# Side-chain swaps in a minibinder against a DUF192 domain-containing protein

The binder covered a largely hydrophobic surface on a DUF192 domain-containing protein from Chloroflexota, formed by a helical stretch and nearby loops rich in aromatic side chains.

Target sequence: MPSLQIQNLTQPLAQPLNAKYCDTFLCQFRGLMFRRDLATDEGLLLVQKRENRTESAIHMLFMLIDLTVVWIDASYHIVDVKLAQRWHLAYAPQSPAKYVLELPVDRFSEFKIGDQLQFNETNLD

Starting binder, 63 residues in three helices: FVDEVIEKLKEQKEKAEESPGDFSKAIKILERIIEALEEKGKDLTPEEIIDIAAGVAYEVLFQ

Co-folded model of the target and the binder:
């Protein structure tokens, strides 16, 4: 599974962030199920076929931890940020999104609606 | 471990049944996952649970 380095062009991240690229049904359904923790620099990037509000919704079933969830439009701007509680059935963004970034809860303050992100492939070397 | 997962699924099914709005597909998915886990027993691994749940979800969503 390829990984991407995520940067916030609007405000510098406190630590590096490397997210795994996740664009299949199984990958997106599984997500981070049964994970007991995440590394501070670890994330999961759910990539949708198109920018859409309901298609970018996520579930927290089978989750053992809470997450920071960041919704990002096709132009790489954040359109919503929420703390998602484990086992909660669904969260959806306030505006259409193409990407959903799942992160540790302690990264929540580093992402604000309107921030512009940049995704860099780390396996081009 | 499996017993705790089943309990949590039942809690979420009950919440969805009591919620306003149409959660009929989510309720159906939860119900079938609960049934499958109860039938297969207590020795399931996380990977086996994920495979069962994903299969149920796919079937309900794409049939």
């Amino acid at each position: 599974m390829p990984s991407l380095q995520i940067q916030n062009l609007t405000q510098p991240l406190a630590q590096p962030l490397n997210a795994k690229y996740c664009d299949t049904f199984l990958c997106q359904f599984r997500g981070l199920m049964f994970r007991r923790d995440l590394a501070t620099d670890e994330g999961l990037l759910l990539v949708q076929k198109r920018e859409n509000r309901t298609e970018s919704a996520i579930h927290m079933l089978f989750m053992l931890i809470d997450l920071t969830v960041v919704w990002i439009d096709a132009s790489y701007h954040i359109v919503d940020v929420k703390l998602a509680q484990r086992w909660h059935l669904a969260y959806a963004p306030q505006s259409p999104a193409k990407y959903v970034l799942e992160l540790p809860v302690d990264r929540f303050s580093e992402f604000k609606i309107g921030d512009q992100l940049q995704f860099n492939e780390t396996n081009l070397d | 471990f499996v017993d705790e997962v089943i309990e949590k699924l039942k809690e979420q099914k009950e919440k969805a049944e009591e919620s306003p709005g149409d959660f009929s597909k989510a309720i159906k998915i939860l119900e079938r996952i609960i049934e499958a886990l109860e039938e297969k027993g207590k020795d399931l691994t996380p990977e086996e649970i994920i495979d069962i749940a994903a299969g149920v979800a796919y079937e309900v969503l794409f049939q």

Binder helix 3 lay across target F25, F29, R30, M33, F34 and F62. Helix 1 met target L61, F62 and W87, while helix 2 reached target L61 and L89. All structures were predicted, and each swap's effect was judged from the computed interface rather than measured.

## Round 1: Q12K

Q12K, in helix 1, performed about as well in silico as the starting design. Lysine kept glutamine's packing and backbone hydrogen bond with target W87 but lost touch with target L61, a contact that seemed dispensable. Q12 stayed.

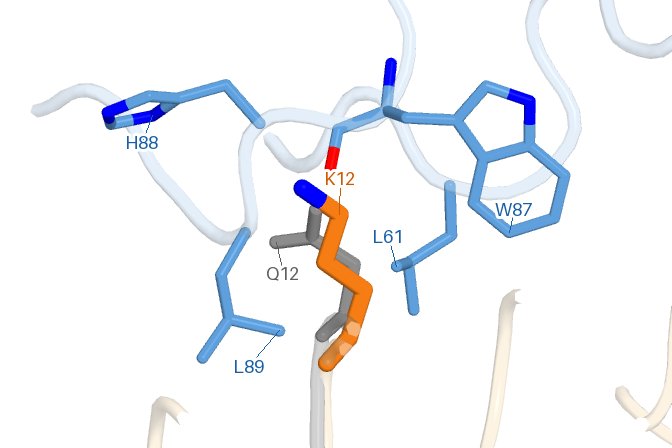
Q12K near target L61, W87, H88 and L89, with the old side chain gray, the new one orange and target residues blue. These views use one predicted model apiece and draw its polar contacts as dashes; the text follows the consensus of the predictions, so the two can differ.

## Round 2: A53V

A53V, in helix 3, was disfavored by the calculation and dropped. Alanine had sat against target F29 and F62, whereas the valine variant could not be placed reliably. The space beside these rings was probably too tight for a branched side chain.

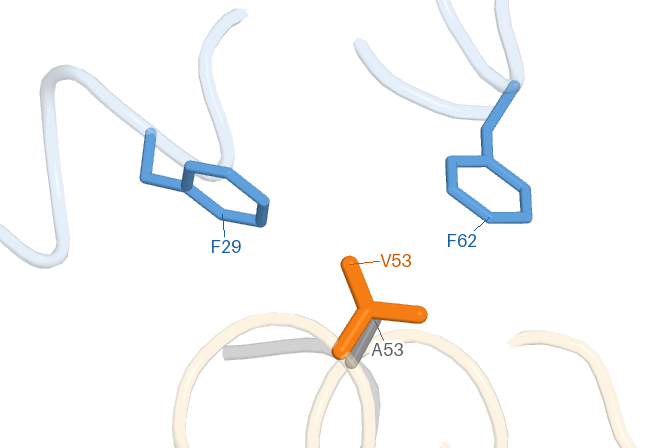
A53V with target F29 and F62.

## Round 3: Q12E

The calculation was indifferent to Q12E, and the starting design remained the running best. Glutamate still rested on target W87, but without the backbone hydrogen bond or the contact with target L61, suggesting that neither was essential.

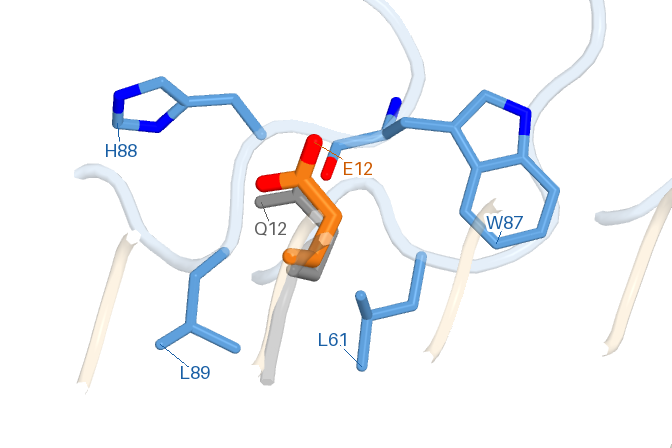
Q12E beside target L61, W87, H88 and L89.

## Round 4: F62L

Swapping the binder's own F62 for leucine made little difference in silico and was not adopted. Phenylalanine, at the end of helix 3, had leaned on target F25, while leucine found no lasting partner. This aromatic pairing apparently contributed little.

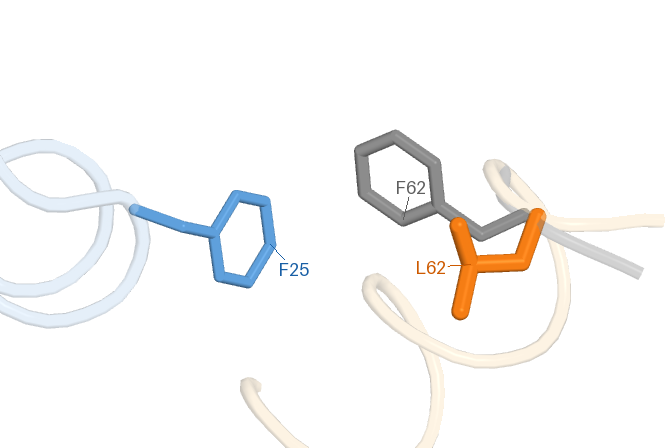
Binder swap F62L with target F25.

## Round 5: L9F

L9F, in helix 1, underperformed badly in silico and was discarded. Leucine had nestled against target F62 and W87; with phenylalanine, the binder's placement became uncertain. A larger, rigid ring may not have fitted there.

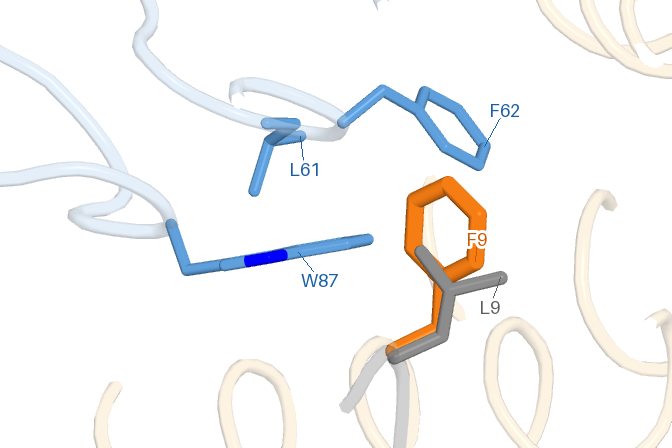
L9F near target L61, F62 and W87.

## Round 6: F23L

F23L, in the loop before helix 2, came out level with the running best in silico. Phenylalanine had lain against target L89, which leucine only grazed, so close packing there seemed optional. F23 was retained.

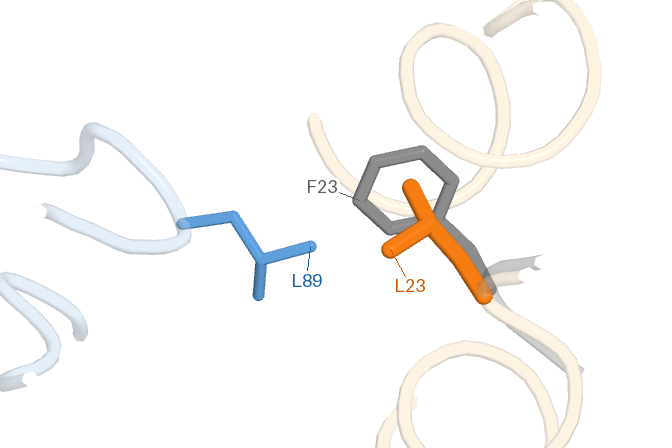
F23L with target L89.

## Round 7: V5L

V5L, in helix 1, was strongly favored by the calculation and became the running best. Valine had reached only target F62, whereas leucine also engaged target F34 and W87. Its extra length probably let it fill the hydrophobic space among these aromatic side chains.

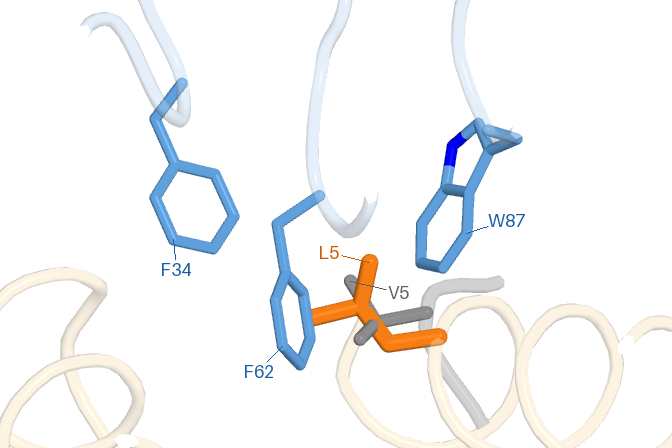
V5L among target F34, F62 and W87.

## Round 8: L9M

L9M heavily underperformed the new running best in silico, so L9 stayed. Methionine touched target F62 and W87 as leucine had, but binder Q12 lost its hydrogen bond to the W87 backbone. Q12E had shed that bond harmlessly in the starting design, so a need for leucine's particular shape seemed the likelier reason, consistent with L9F.

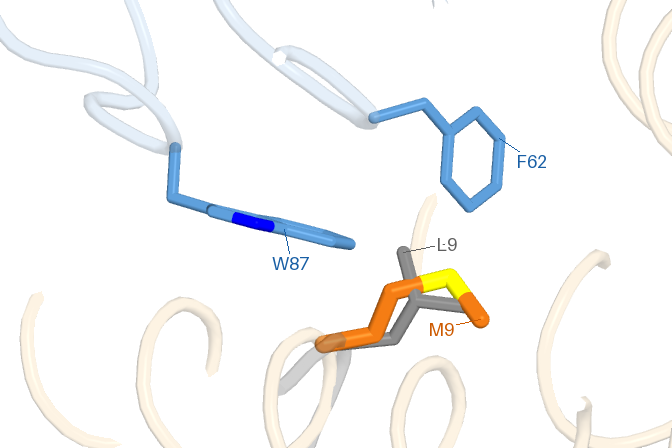
L9M beside target F62 and W87.

## Round 9: A57M

The calculation strongly disfavored A57M, in helix 3, and it was dropped. Methionine kept alanine's contact with target F29 and added target F25, but binder I49 lost touch with target F34. The longer side chain may have shifted how the helix sat.

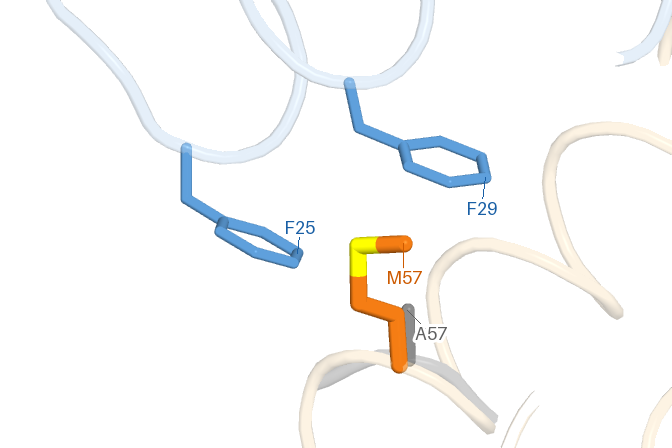
A57M with target F25 and F29.

## Round 10: A26L

A26L, in helix 2, underperformed by a wide margin in silico and was set aside. Alanine had only brushed target L89; now both the leucine and binder Q12 pressed against it. These added contacts did not explain the decline, though crowding was possible.

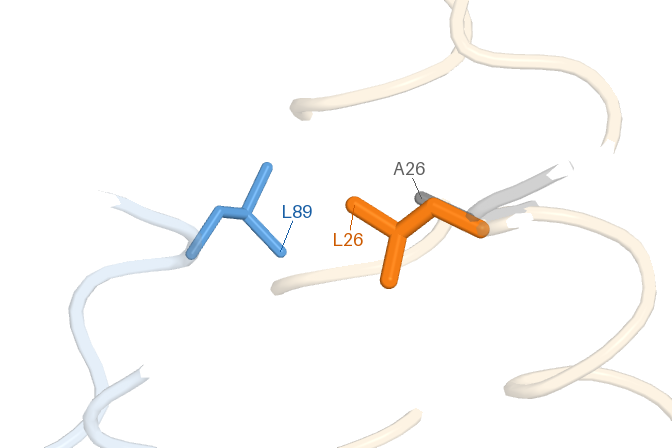
A26L next to target L89.

## Round 11: A57F

A57F was sharply disfavored by the calculation, and A57 stayed. Like methionine, phenylalanine reached target F25 in addition to F29. Since a flexible chain and a ring both fared poorly, this position probably needed a small residue to let helix 3 lie close.

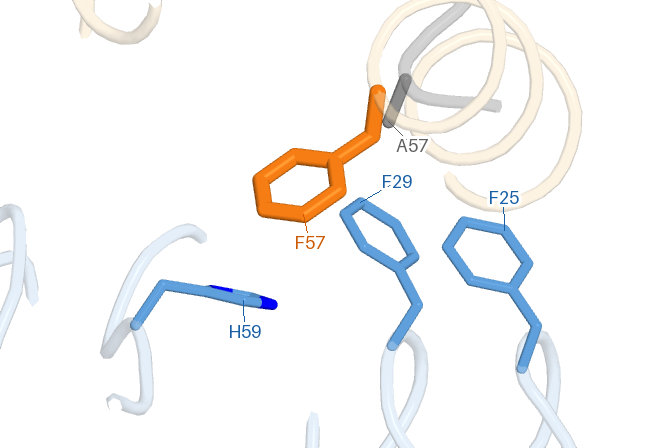
A57F near target F25, F29 and H59.

## Round 12: L5A

L5A underperformed in silico, so leucine was kept. Alanine held on to target F62 but lost F34 and W87, and binder A53 parted from target F62. New contacts, from binder L9 to target L61 and from binder Q12 and F23 to target L89, did not compensate. As with valine, the side chain was probably too short.

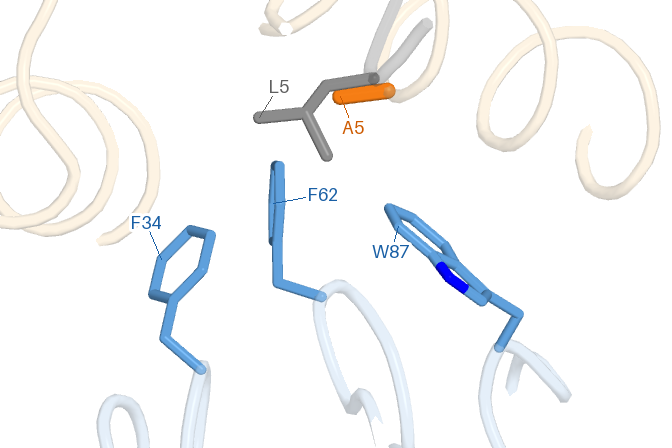
L5A with target F34, F62 and W87.

## Round 13: F1M

F1M, at the binder's N-terminus, outperformed the running best in silico and was carried forward alongside V5L. Phenylalanine had rested on target F34, while methionine made no persistent contact with the target. The contacts therefore left the gain unexplained.

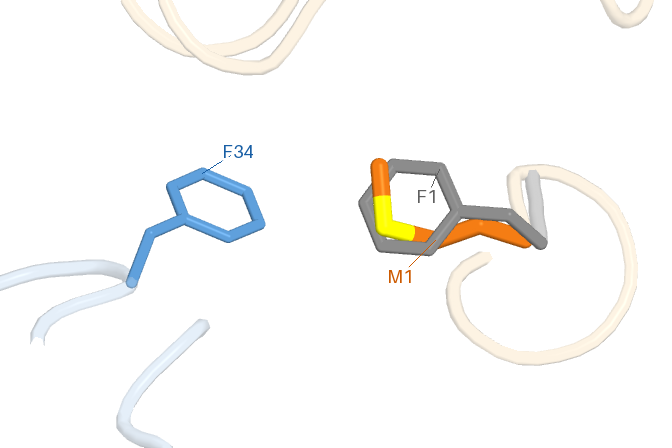
F1M with target F34.

## Round 14: K13L

K13L, in helix 1, was neutral in the calculation and was not kept. Neither side chain engaged the target steadily. Binder F23 and A26 settled against target L89, with no evident benefit.

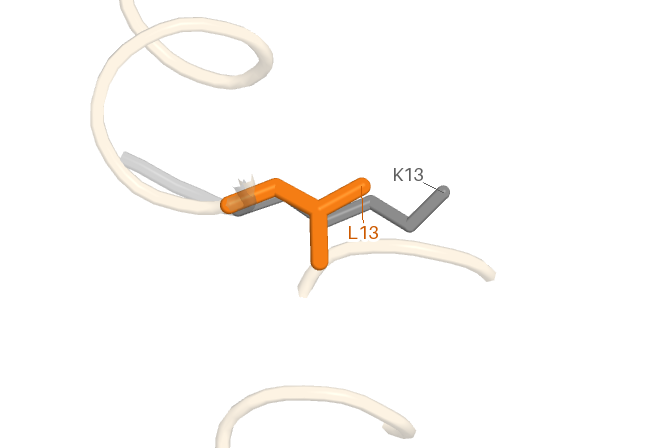
K13L, with no target residue near enough to draw.

## Round 15: K8R

K8R, in helix 1, roughly matched the running best in silico, and K8 stayed. Arginine lay against target W87 as lysine had. Both have a long, flexible chain with a positive tip, chemistry that generally suits a tryptophan ring.

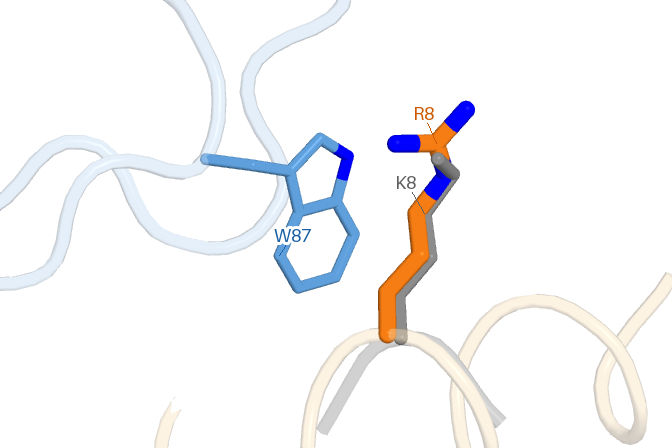
K8R beside target W87.

## Round 16: K8W

K8W was heavily disfavored by the calculation and discarded. Lysine had lain along target W87, but the tryptophan variant gave no dependable binding arrangement. Given that arginine was tolerated, the cause could have been rigid bulk, lost charge or both.

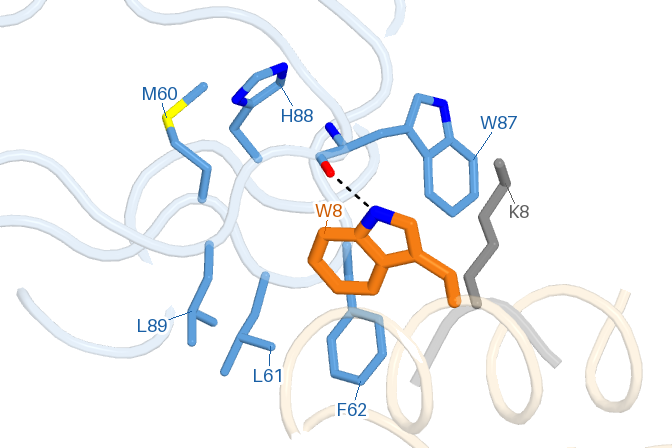
K8W near target L61, F62, W87 and their neighbors.

## Round 17: E18K

The charge reversal E18K, in helix 1, left the computed outcome essentially unchanged and was not adopted. Neither residue had a stable target contact, which probably explained why the charge mattered so little.

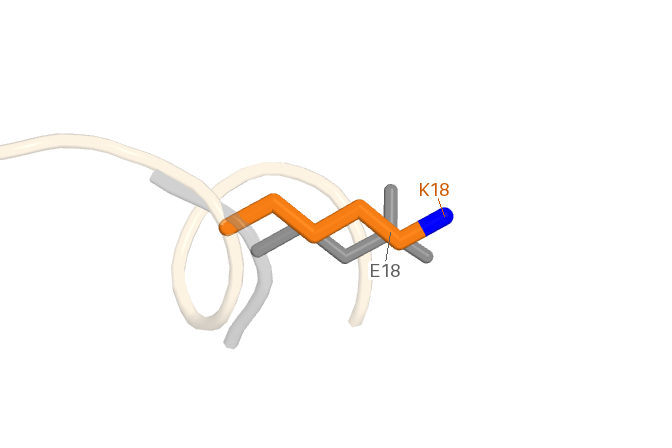
E18K, with no target residue close enough to show.

## Round 18: K8Y

In silico, K8Y greatly underperformed the running best and was dropped. Lysine's contact with target W87 gave way to a complex too uncertain to interpret. The parallel with K8W suggested that a flexible cation suited this position better than an aromatic ring.

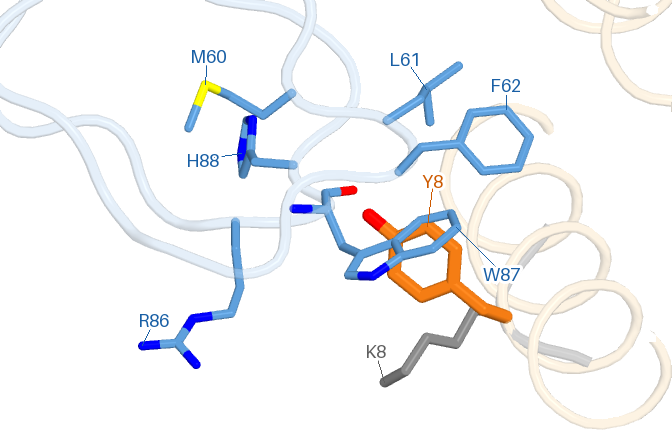
K8Y laid onto the earlier design's pose, near target L61, F62, R86 and W87.

## Round 19: A26D

The calculation disfavored A26D, and alanine stayed. Aspartate pressed on target L89, which alanine had only skimmed. A charge beside a hydrophobic residue may have been costly, but the larger setback with A26L pointed to size as the shared problem.

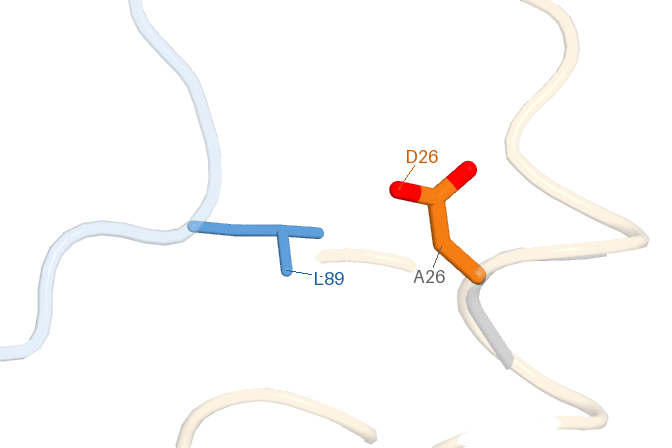
A26D next to target L89.

## The overall best design: F1M+V5L

Final binder sequence: MVDELIEKLKEQKEKAEESPGDFSKAIKILERIIEALEEKGKDLTPEEIIDIAAGVAYEVLFQ

F1M+V5L far outperformed the starting design in silico, and its interface was predicted with confidence.

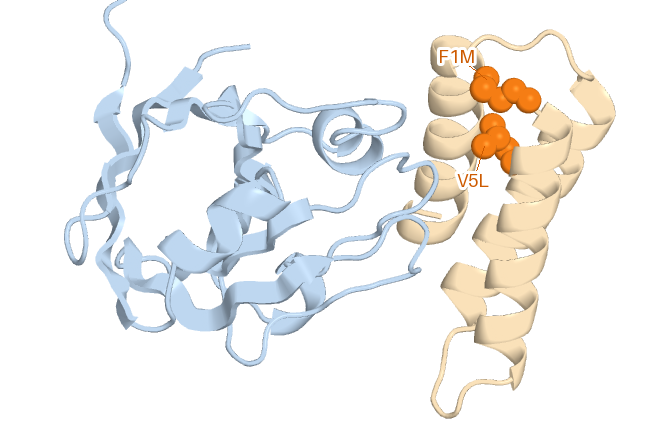
The whole final complex, with the target pale blue, the binder pale orange and the F1M+V5L side chains as orange spheres.

## What the predictions favored against this target

On binder helix 1, the predictions favored leucines at positions 5 and 9 against target F62 and W87, with L5 also reaching target F34. Position 8 suited lysine or arginine beside target W87. Methionine was preferred to phenylalanine at position 1, for reasons the contacts did not reveal.

On helix 3, alanine was favored at positions 53 and 57, close against target F29. Several binder residues that were never swapped also carried the modelled interface: P46, I49 and I50 around target F34, A54 on target F29, Y58 and L61 on target F25, and E47 in a salt bridge with target R30. From helix 2, L30 covered target L61 and L89.

The swaps tried at binder positions 12, 13, 18, 23 and 62 were tolerated. The predictions argued against shortening L5, replacing L9 even with another hydrophobic residue, placing aromatics at position 8, or enlarging A26, A53 or A57. Although the surface was hydrophobic, extra bulk helped only at position 5, where there appeared to be room for it.